# Side-chain requirements for a minibinder against a DUF995 domain-containing protein

The site on this DUF995 domain-containing protein posed a problem of mixed chemistry. Its β-strands displayed hydrophobic side chains close to several acidic ones, so a binder had to cover nonpolar surface while leaving nearby charges either paired or in water. The starting design was a 63-residue minibinder that met the site with two helices. All structures and binding effects described here came from computation, not from measurement.

Target sequence: MATAVAAIVPTAMAAQSETAKALAGKPLTGSELTQLYRNRTWIWDHGGGYFAAKDNTFNAWSGKGSSASYGEGVWFTASGGRLCFDAEWHSAQGNAPALTCFSHREKNGVIYQRREPAGAWYIFKHARVKHDDAYLKLQLGDRVAGHIPRIKERLASN

Starting binder sequence: MSKLTKKERLYYKIYKRALKHLEYYYDLLDDDESDDKKDMAKTIANVKKKIEKYEKKAKKAKD

Predicted starting complex, target first:
Amino acid sequence: MATAVAAIVPTAMAAQSETAKALAGKPLTGSELTQLYRNRTWIWDHGGGYFAAKDNTFNAWSGKGSSASYGEGVWFTASGGRLCFDAEWHSAQGNAPALTCFSHREKNGVIYQRREPAGAWYIFKHARVKHDDAYLKLQLGDRVAGHIPRIKERLASN
Amino acid sequence: MSKLTKKERLYYKIYKRALKHLEYYYDLLDDDESDDKKDMAKTIANVKKKIEKYEKKAKKAKD
């Protein structure tokens, strides 16, 4: 109950036609996934998550105002083109663990992504990057650390 | 774990949980010689090193 909502949903909706193309491709390797995510913040609606290369830590925040939460955890790659982060989420409702995984496949220079276990495949990165590709939401640097103290202060005062 | 800081205890717990997930995915692979299985073995070894570092620090505190 308390932090099930703290499982943060990166915003991506898939067209069904992308499933066939993704499945015809190949999963990204752990090395390719690390190159995509290391030292980058994934910016999502009302939040973001930072993938540190040094120690594979993952730090995140999500939500608006008094419903905001923050996450502390680790990220790792796994078979099937998986990029996962396993975090403890802290909110007004309490603390809860959550594992979030995204699968990645490549065909003809296009990277497809889906949220596990039941998300549909969508284009993460076109062969020639388009301005609205989800890939562009991965931005170099830690863009999360500055948000965490305010959320912690709000949670401590409640 | 009394010598570990609160943050270190949190990350120790998280690394232990991550290891269980990785071992699950590793055990699903049927070909020991596959590149996927070799890559996962490396990832698992790195996570185990992190866990051992925390366990070693906790043991020193008890001496």

Each mutant carried one or more swaps in the binder and was built from, and compared with, the current lead, initially the starting design.

## The surface around target Phe76 and Val74

Leu22Pro replaced a helix 1 leucine that rested against target Phe76. The swap was predicted to be strongly affinity-reducing. No reliable binding pose emerged, and proline probably both distorted the helix and removed a useful hydrophobic contact.

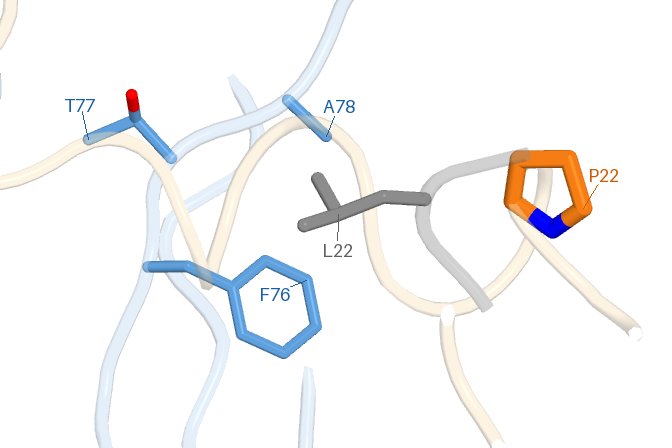
Leu22Pro is overlaid on the earlier design's pose, with the old side chain gray, the new one orange, and target Phe76, Thr77 and Ala78 blue. Only one of the repeated predictions is pictured each time, with dashes for its possible hydrogen bonds; only those that persist from model to model count as bonds in the text.

Leu22Glu put a carboxylate in the same position beside target Phe76. This substitution greatly reduced predicted affinity. The binder again could not be placed with confidence, and since glutamate suits helices, the loss of leucine's nonpolar fit was a plausible common cause.

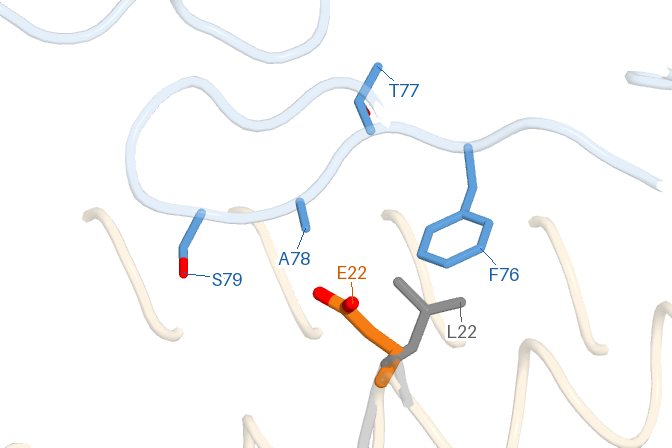
Leu22Glu is shown with target Phe76, Thr77, Ala78 and Ser79.

Lys7Gln/Ala18Gly altered a lysine salt-bridged to target Glu72 and an alanine touching target Phe76, both in helix 1. In the calculations, the pair appeared to compromise binding severely. Gln7 hydrogen-bonded to Glu72, whereas Gly18 only grazed target Val74, Phe76 and Asp86. Either the lost charge or the lost methyl group could have been responsible.

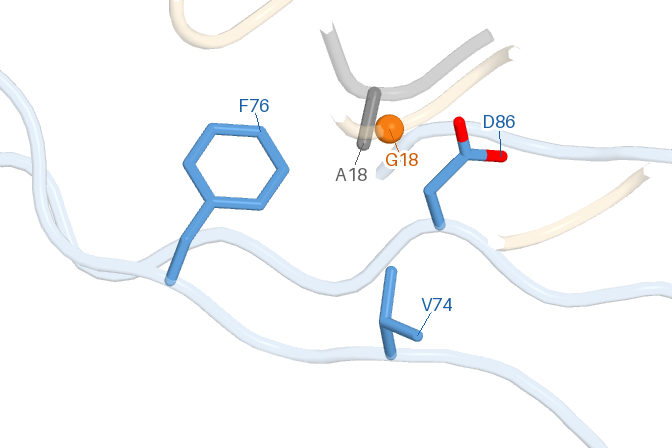
Ala18Gly is shown with target Val74, Phe76 and Asp86.

Tyr11Arg/Leu22Ala replaced a helix 1 tyrosine lying over target Thr57, Gly73 and Val74, and shortened the leucine beside Phe76. Predicted binding strength seemed far lower than for the current lead. Arg11 formed a salt bridge to target Glu72 while binder Lys7 lost its own, and Ala22 still reached Phe76. The mutant may have surrendered nonpolar surface merely to exchange one ion pair for another.

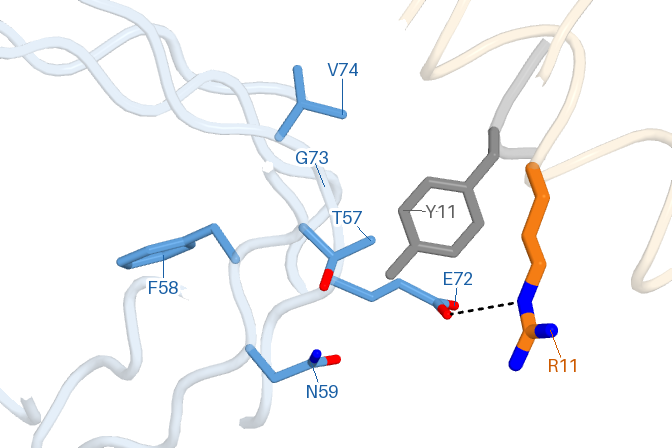
Tyr11Arg is shown with target Thr57, Asn59, Glu72, Gly73 and Val74.

Leu10Ile/Leu22Tyr changed the helix 1 leucine contacting target Glu72 and Glu88, together with the one contacting Phe76. Carrying both swaps, the binder was expected to bind far worse than the current lead. No dependable pose was found. Tyrosine may have fitted poorly in leucine's place, but its effect could not be separated from that of isoleucine.

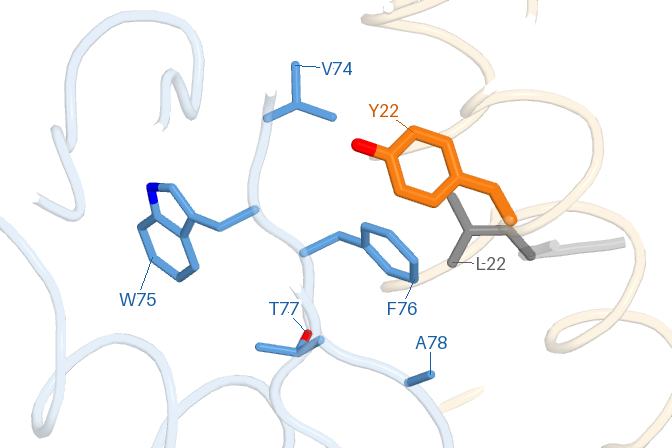
Leu22Tyr is shown with target Val74 through Ala78.

Tyr15Arg/Met40Leu involved both helices. Binder Tyr15 had touched target Val74 and hydrogen-bonded to the backbone of target Asp55, while Met40 lay against target Ala78 and Ser79. The combination was computed to be strongly affinity-reducing. The bound arrangement was too uncertain for contacts to explain why.

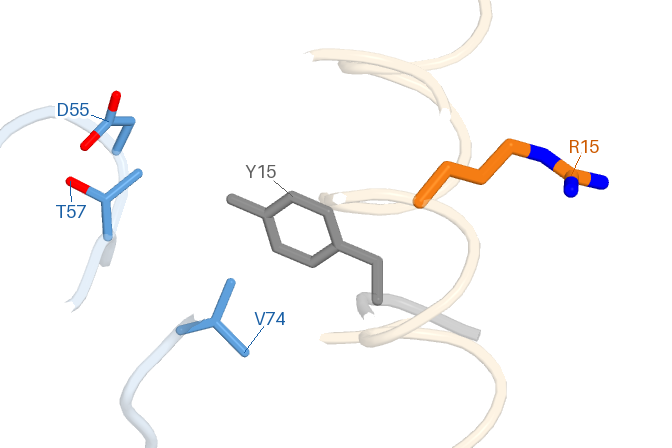
Tyr15Arg is shown with target Asp55, Thr57 and Val74.

## The rim of the interface

Lys50Ile replaced a helix 2 lysine that only brushed target Lys54 and Asp55. The substitution enhanced predicted affinity, and this mutant became the current lead. Ile50 itself scarcely reached Asp55, but contacts shifted elsewhere. Binder Tyr11 met target Glu72, Ile14 met target Asp86, and Asp39 hydrogen-bonded to the backbone of target Gly30. Meanwhile, Tyr11 left target Val74 and binder Arg17 lost its salt bridge to target Glu88. Removing a positive charge near Lys54 may have let the binder settle more favorably.

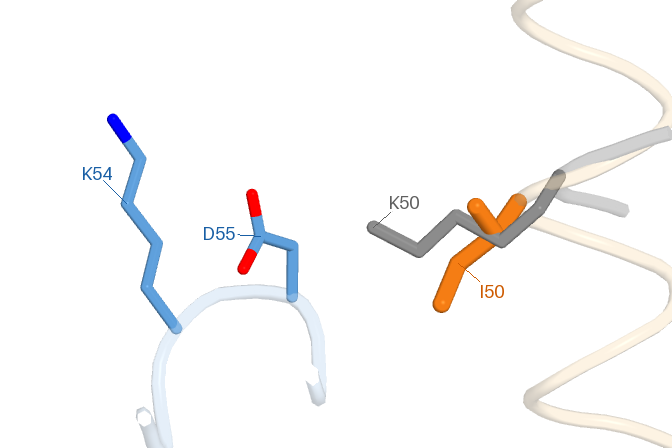
Lys50Ile is shown with target Lys54 and Asp55.

Leu10Pro exchanged the leucine lying across target Glu72 and Glu88. According to the modelling, it appeared to compromise binding. Pro10 made only glancing contact with Glu72, and binder Lys7 lost its salt bridge to that residue, suggesting poorer packing and perhaps a disturbed helix.

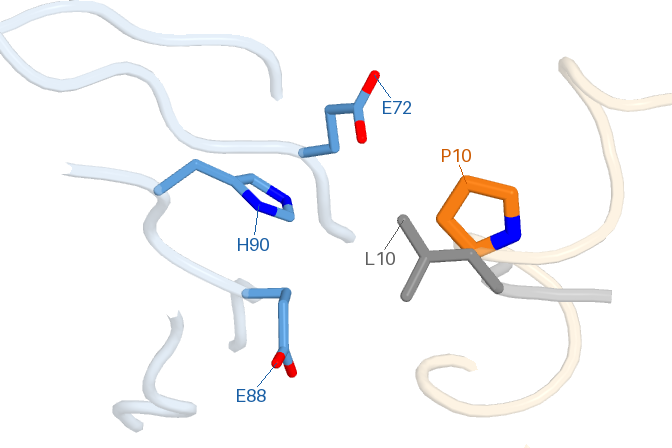
Leu10Pro is shown with target Glu72, Glu88 and His90.

Leu29Lys/Met40Glu introduced charges at a loop leucine touching target Ser79 and at the methionine touching target Ala78 and Ser79. Computed binding strength seemed about level with the current lead, which was retained. Lys29 had no persistent partner, but Glu40 kept the methionine's contacts and added a hydrogen bond to the Ser79 backbone. The backbone of binder Tyr25 also bonded to Ser79, so gains and losses may have cancelled.

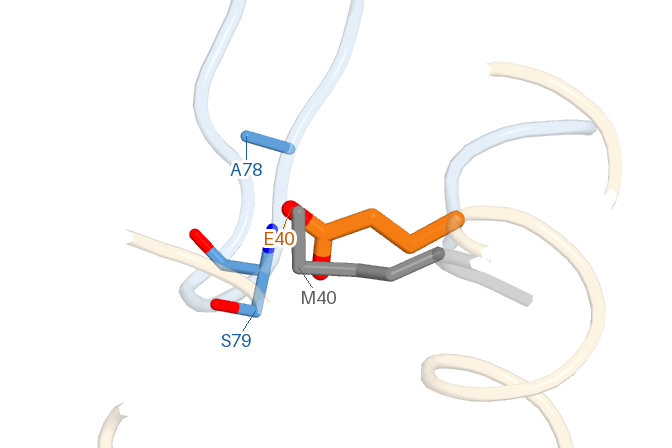
Met40Glu is shown with target Ala78 and Ser79.

## The middle of helix 1 and the loop bearing target Asp55

Ala18Arg placed a long, charged side chain where alanine had met target Phe76. With this swap, the binder was predicted to bind far worse than the current lead. No trustworthy pose resulted, possibly because arginine could not be accommodated at such a close, nonpolar contact.

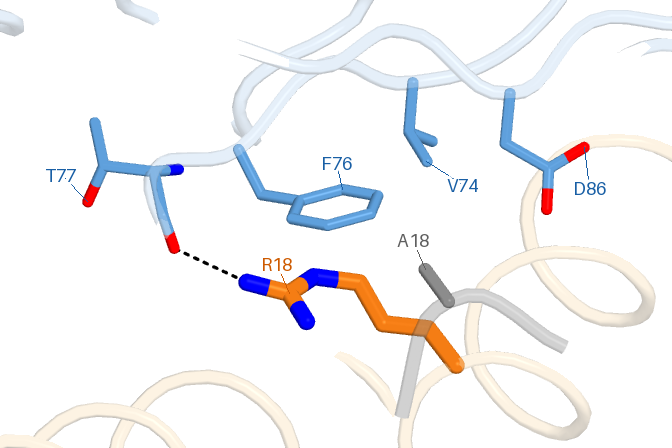
Ala18Arg is shown with target Val74, Phe76, Thr77 and Asp86.

Tyr15Lys replaced the tyrosine that spanned target Val74 and the Asp55 backbone. The prediction classed it as strongly affinity-reducing. Lys15 nevertheless preserved both interactions, so the contacts did not explain the loss. A rigid aromatic ring may have covered this surface better than a flexible, charged chain.

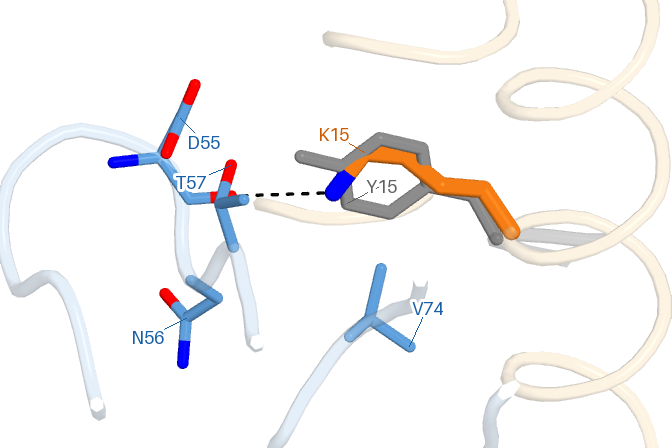
Tyr15Lys is shown with target Asp55, Asn56, Thr57 and Val74.

Ala18Gly, now made alone, removed the methyl group facing target Phe76. The substitution sharply reduced modelled affinity. Gly18 hardly reached the target, while binder Leu10 lost contact with target Glu88 and Ile14 with target Asp86. Alanine probably both filled a small space and stabilized the helix.

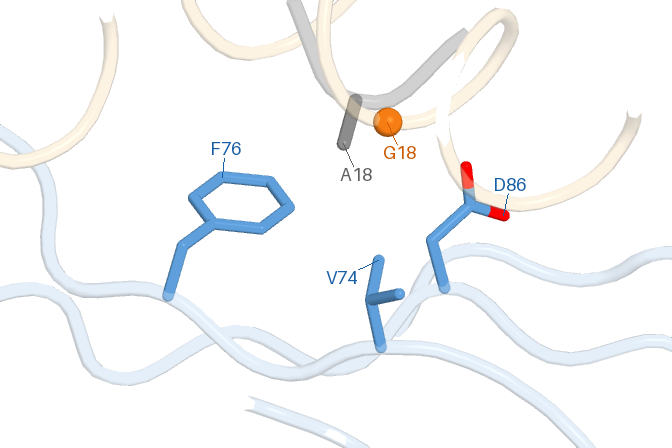
Ala18Gly is shown with target Val74, Phe76 and Asp86.

Ile50Lys/Lys62Asp restored lysine at the position skimming target Asp55 and reversed the charge of a helix 2 residue with no lasting target contact. In the calculations, the pair appeared to weaken binding. Neither position gained a partner, while binder Tyr11 returned to target Val74 and lost target Thr57, Glu72 and a hydrogen bond to Asn59. This agreed with a preference for Ile50, although Asp62 could also have contributed.

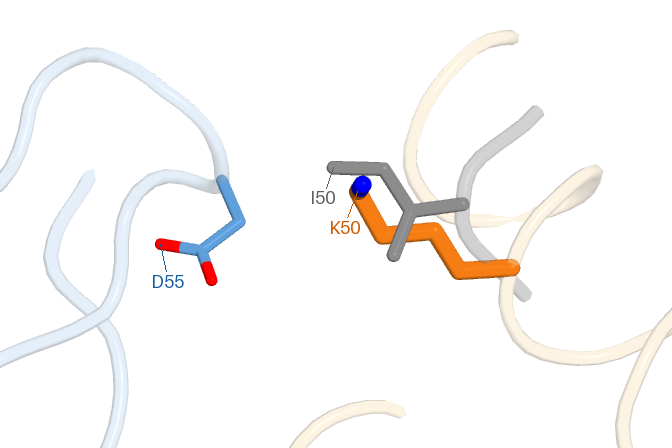
Ile50Lys is shown with target Asp55.

Ala18Phe put an aromatic ring on the alanine beside target Phe76. Predicted binding strength seemed lower than for the current lead, though the drop was smaller than with glycine or arginine. Phe18 contacted target Asn56, Val74 and Phe76, but binder Tyr11 lost its hold on target Thr57, Asn59 and Gly73. The ring may have gained local packing at the cost of shifting the helix.

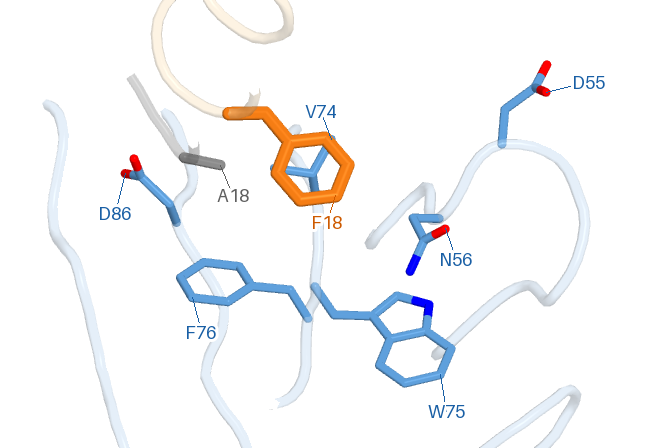
Ala18Phe is shown with target Asn56, Val74, Phe76 and Asp86.

## Along the target strand from Glu72 to Phe76

Leu10Asp introduced an acid where leucine had leaned on target Glu72 and Glu88. Carrying it, the binder was expected to bind worse than the current lead. Asp10 made no stable contact, and binder Asp39 lost its hydrogen bond to target Gly30. As with proline, lost packing was a likely cause, here perhaps compounded by charge repulsion.

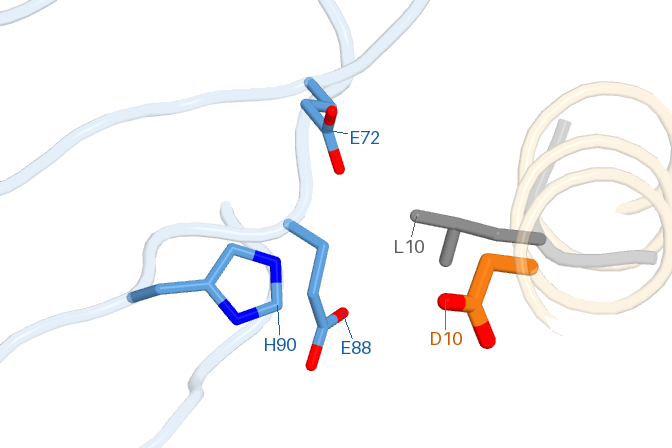
Leu10Asp is shown with target Glu72, Glu88 and His90.

Lys7His/Tyr11Met changed adjacent turns of helix 1. Lys7 had paired with target Glu72 but also lay near the like charge of target Lys152. Tyr11 had touched target Thr57, Glu72 and Gly73 and hydrogen-bonded to Asn59. The pair was predicted to be affinity-enhancing, and the mutant became the current lead. His7 hydrogen-bonded to Glu72 and Met11 rested on Gly73, while in helix 2 Ile50 packed against target Asp55 and Lys53 formed a salt bridge with it. Relief of repulsion or a more adaptable side chain at position 11 may have helped, but neither swap was tested alone.

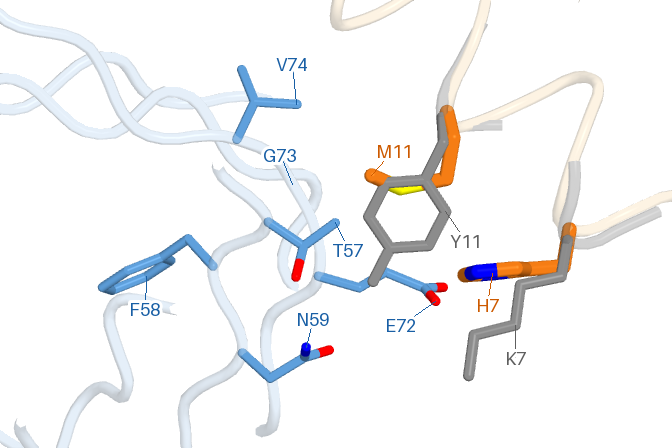
Lys7His/Tyr11Met is shown with target Thr57, Asn59, Glu72, Gly73 and Val74.

Ala18Val/Asp39Asn enlarged the alanine on target Phe76 and neutralized the helix 2 aspartate bonded to the backbone of target Gly30. Together the substitutions greatly reduced computed affinity. Val18 touched target Val74 and Phe76, Asn39 met Gly30 without the hydrogen bond, and binder Lys53 lost its salt bridge to target Asp55. Either a branched side chain ill suited to the helix or the missing polar interactions could have accounted for this.

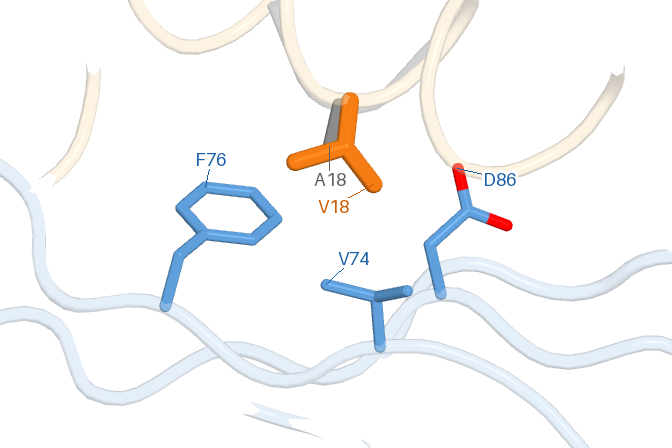
Ala18Val is shown with target Val74, Phe76 and Asp86.

## The interface as a whole

The best design carried Lys7His/Tyr11Met/Lys50Ile. It was predicted to bind far better than the starting design, and its interface was modelled with confidence.

Final binder sequence: MSKLTKHERLMYKIYKRALKHLEYYYDLLDDDESDDKKDMAKTIANVKKIIEKYEKKAKKAKD

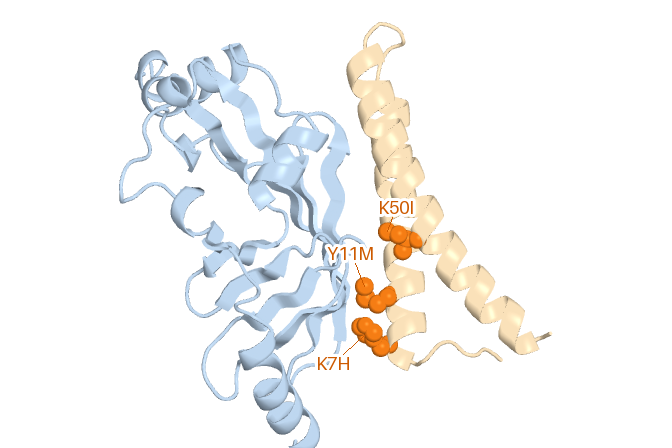
The final complex is shown with the target pale blue, the binder pale orange, and the side chains changed by Lys7His/Tyr11Met/Lys50Ile as orange spheres.

The predictions favored a binder whose first helix laid a largely nonpolar face, formed by Ile14, Tyr15, Ala18, His21 and Leu22, across target Val74 and Phe76. Single swaps supported an aromatic tyrosine at position 15, a small alanine at 18, and leucines at 22 and at the nearby position 10. Ile14 and His21 were never varied, nor were Arg17, which paired with target Asp86, and Tyr25, which lay on target Ala78 and Arg82.

At the edges, the predictions favored isoleucine over lysine at binder position 50, and histidine at 7 in combination with methionine at 11. Binder Asp39 and Lys53 supplied polar links to target Gly30 and Asp55, and positions 29 and 40 tolerated lysine and glutamate together. They disfavored proline or an acid at positions 10 and 22, a positive charge at 15, and either removing or enlarging the side chain at 18.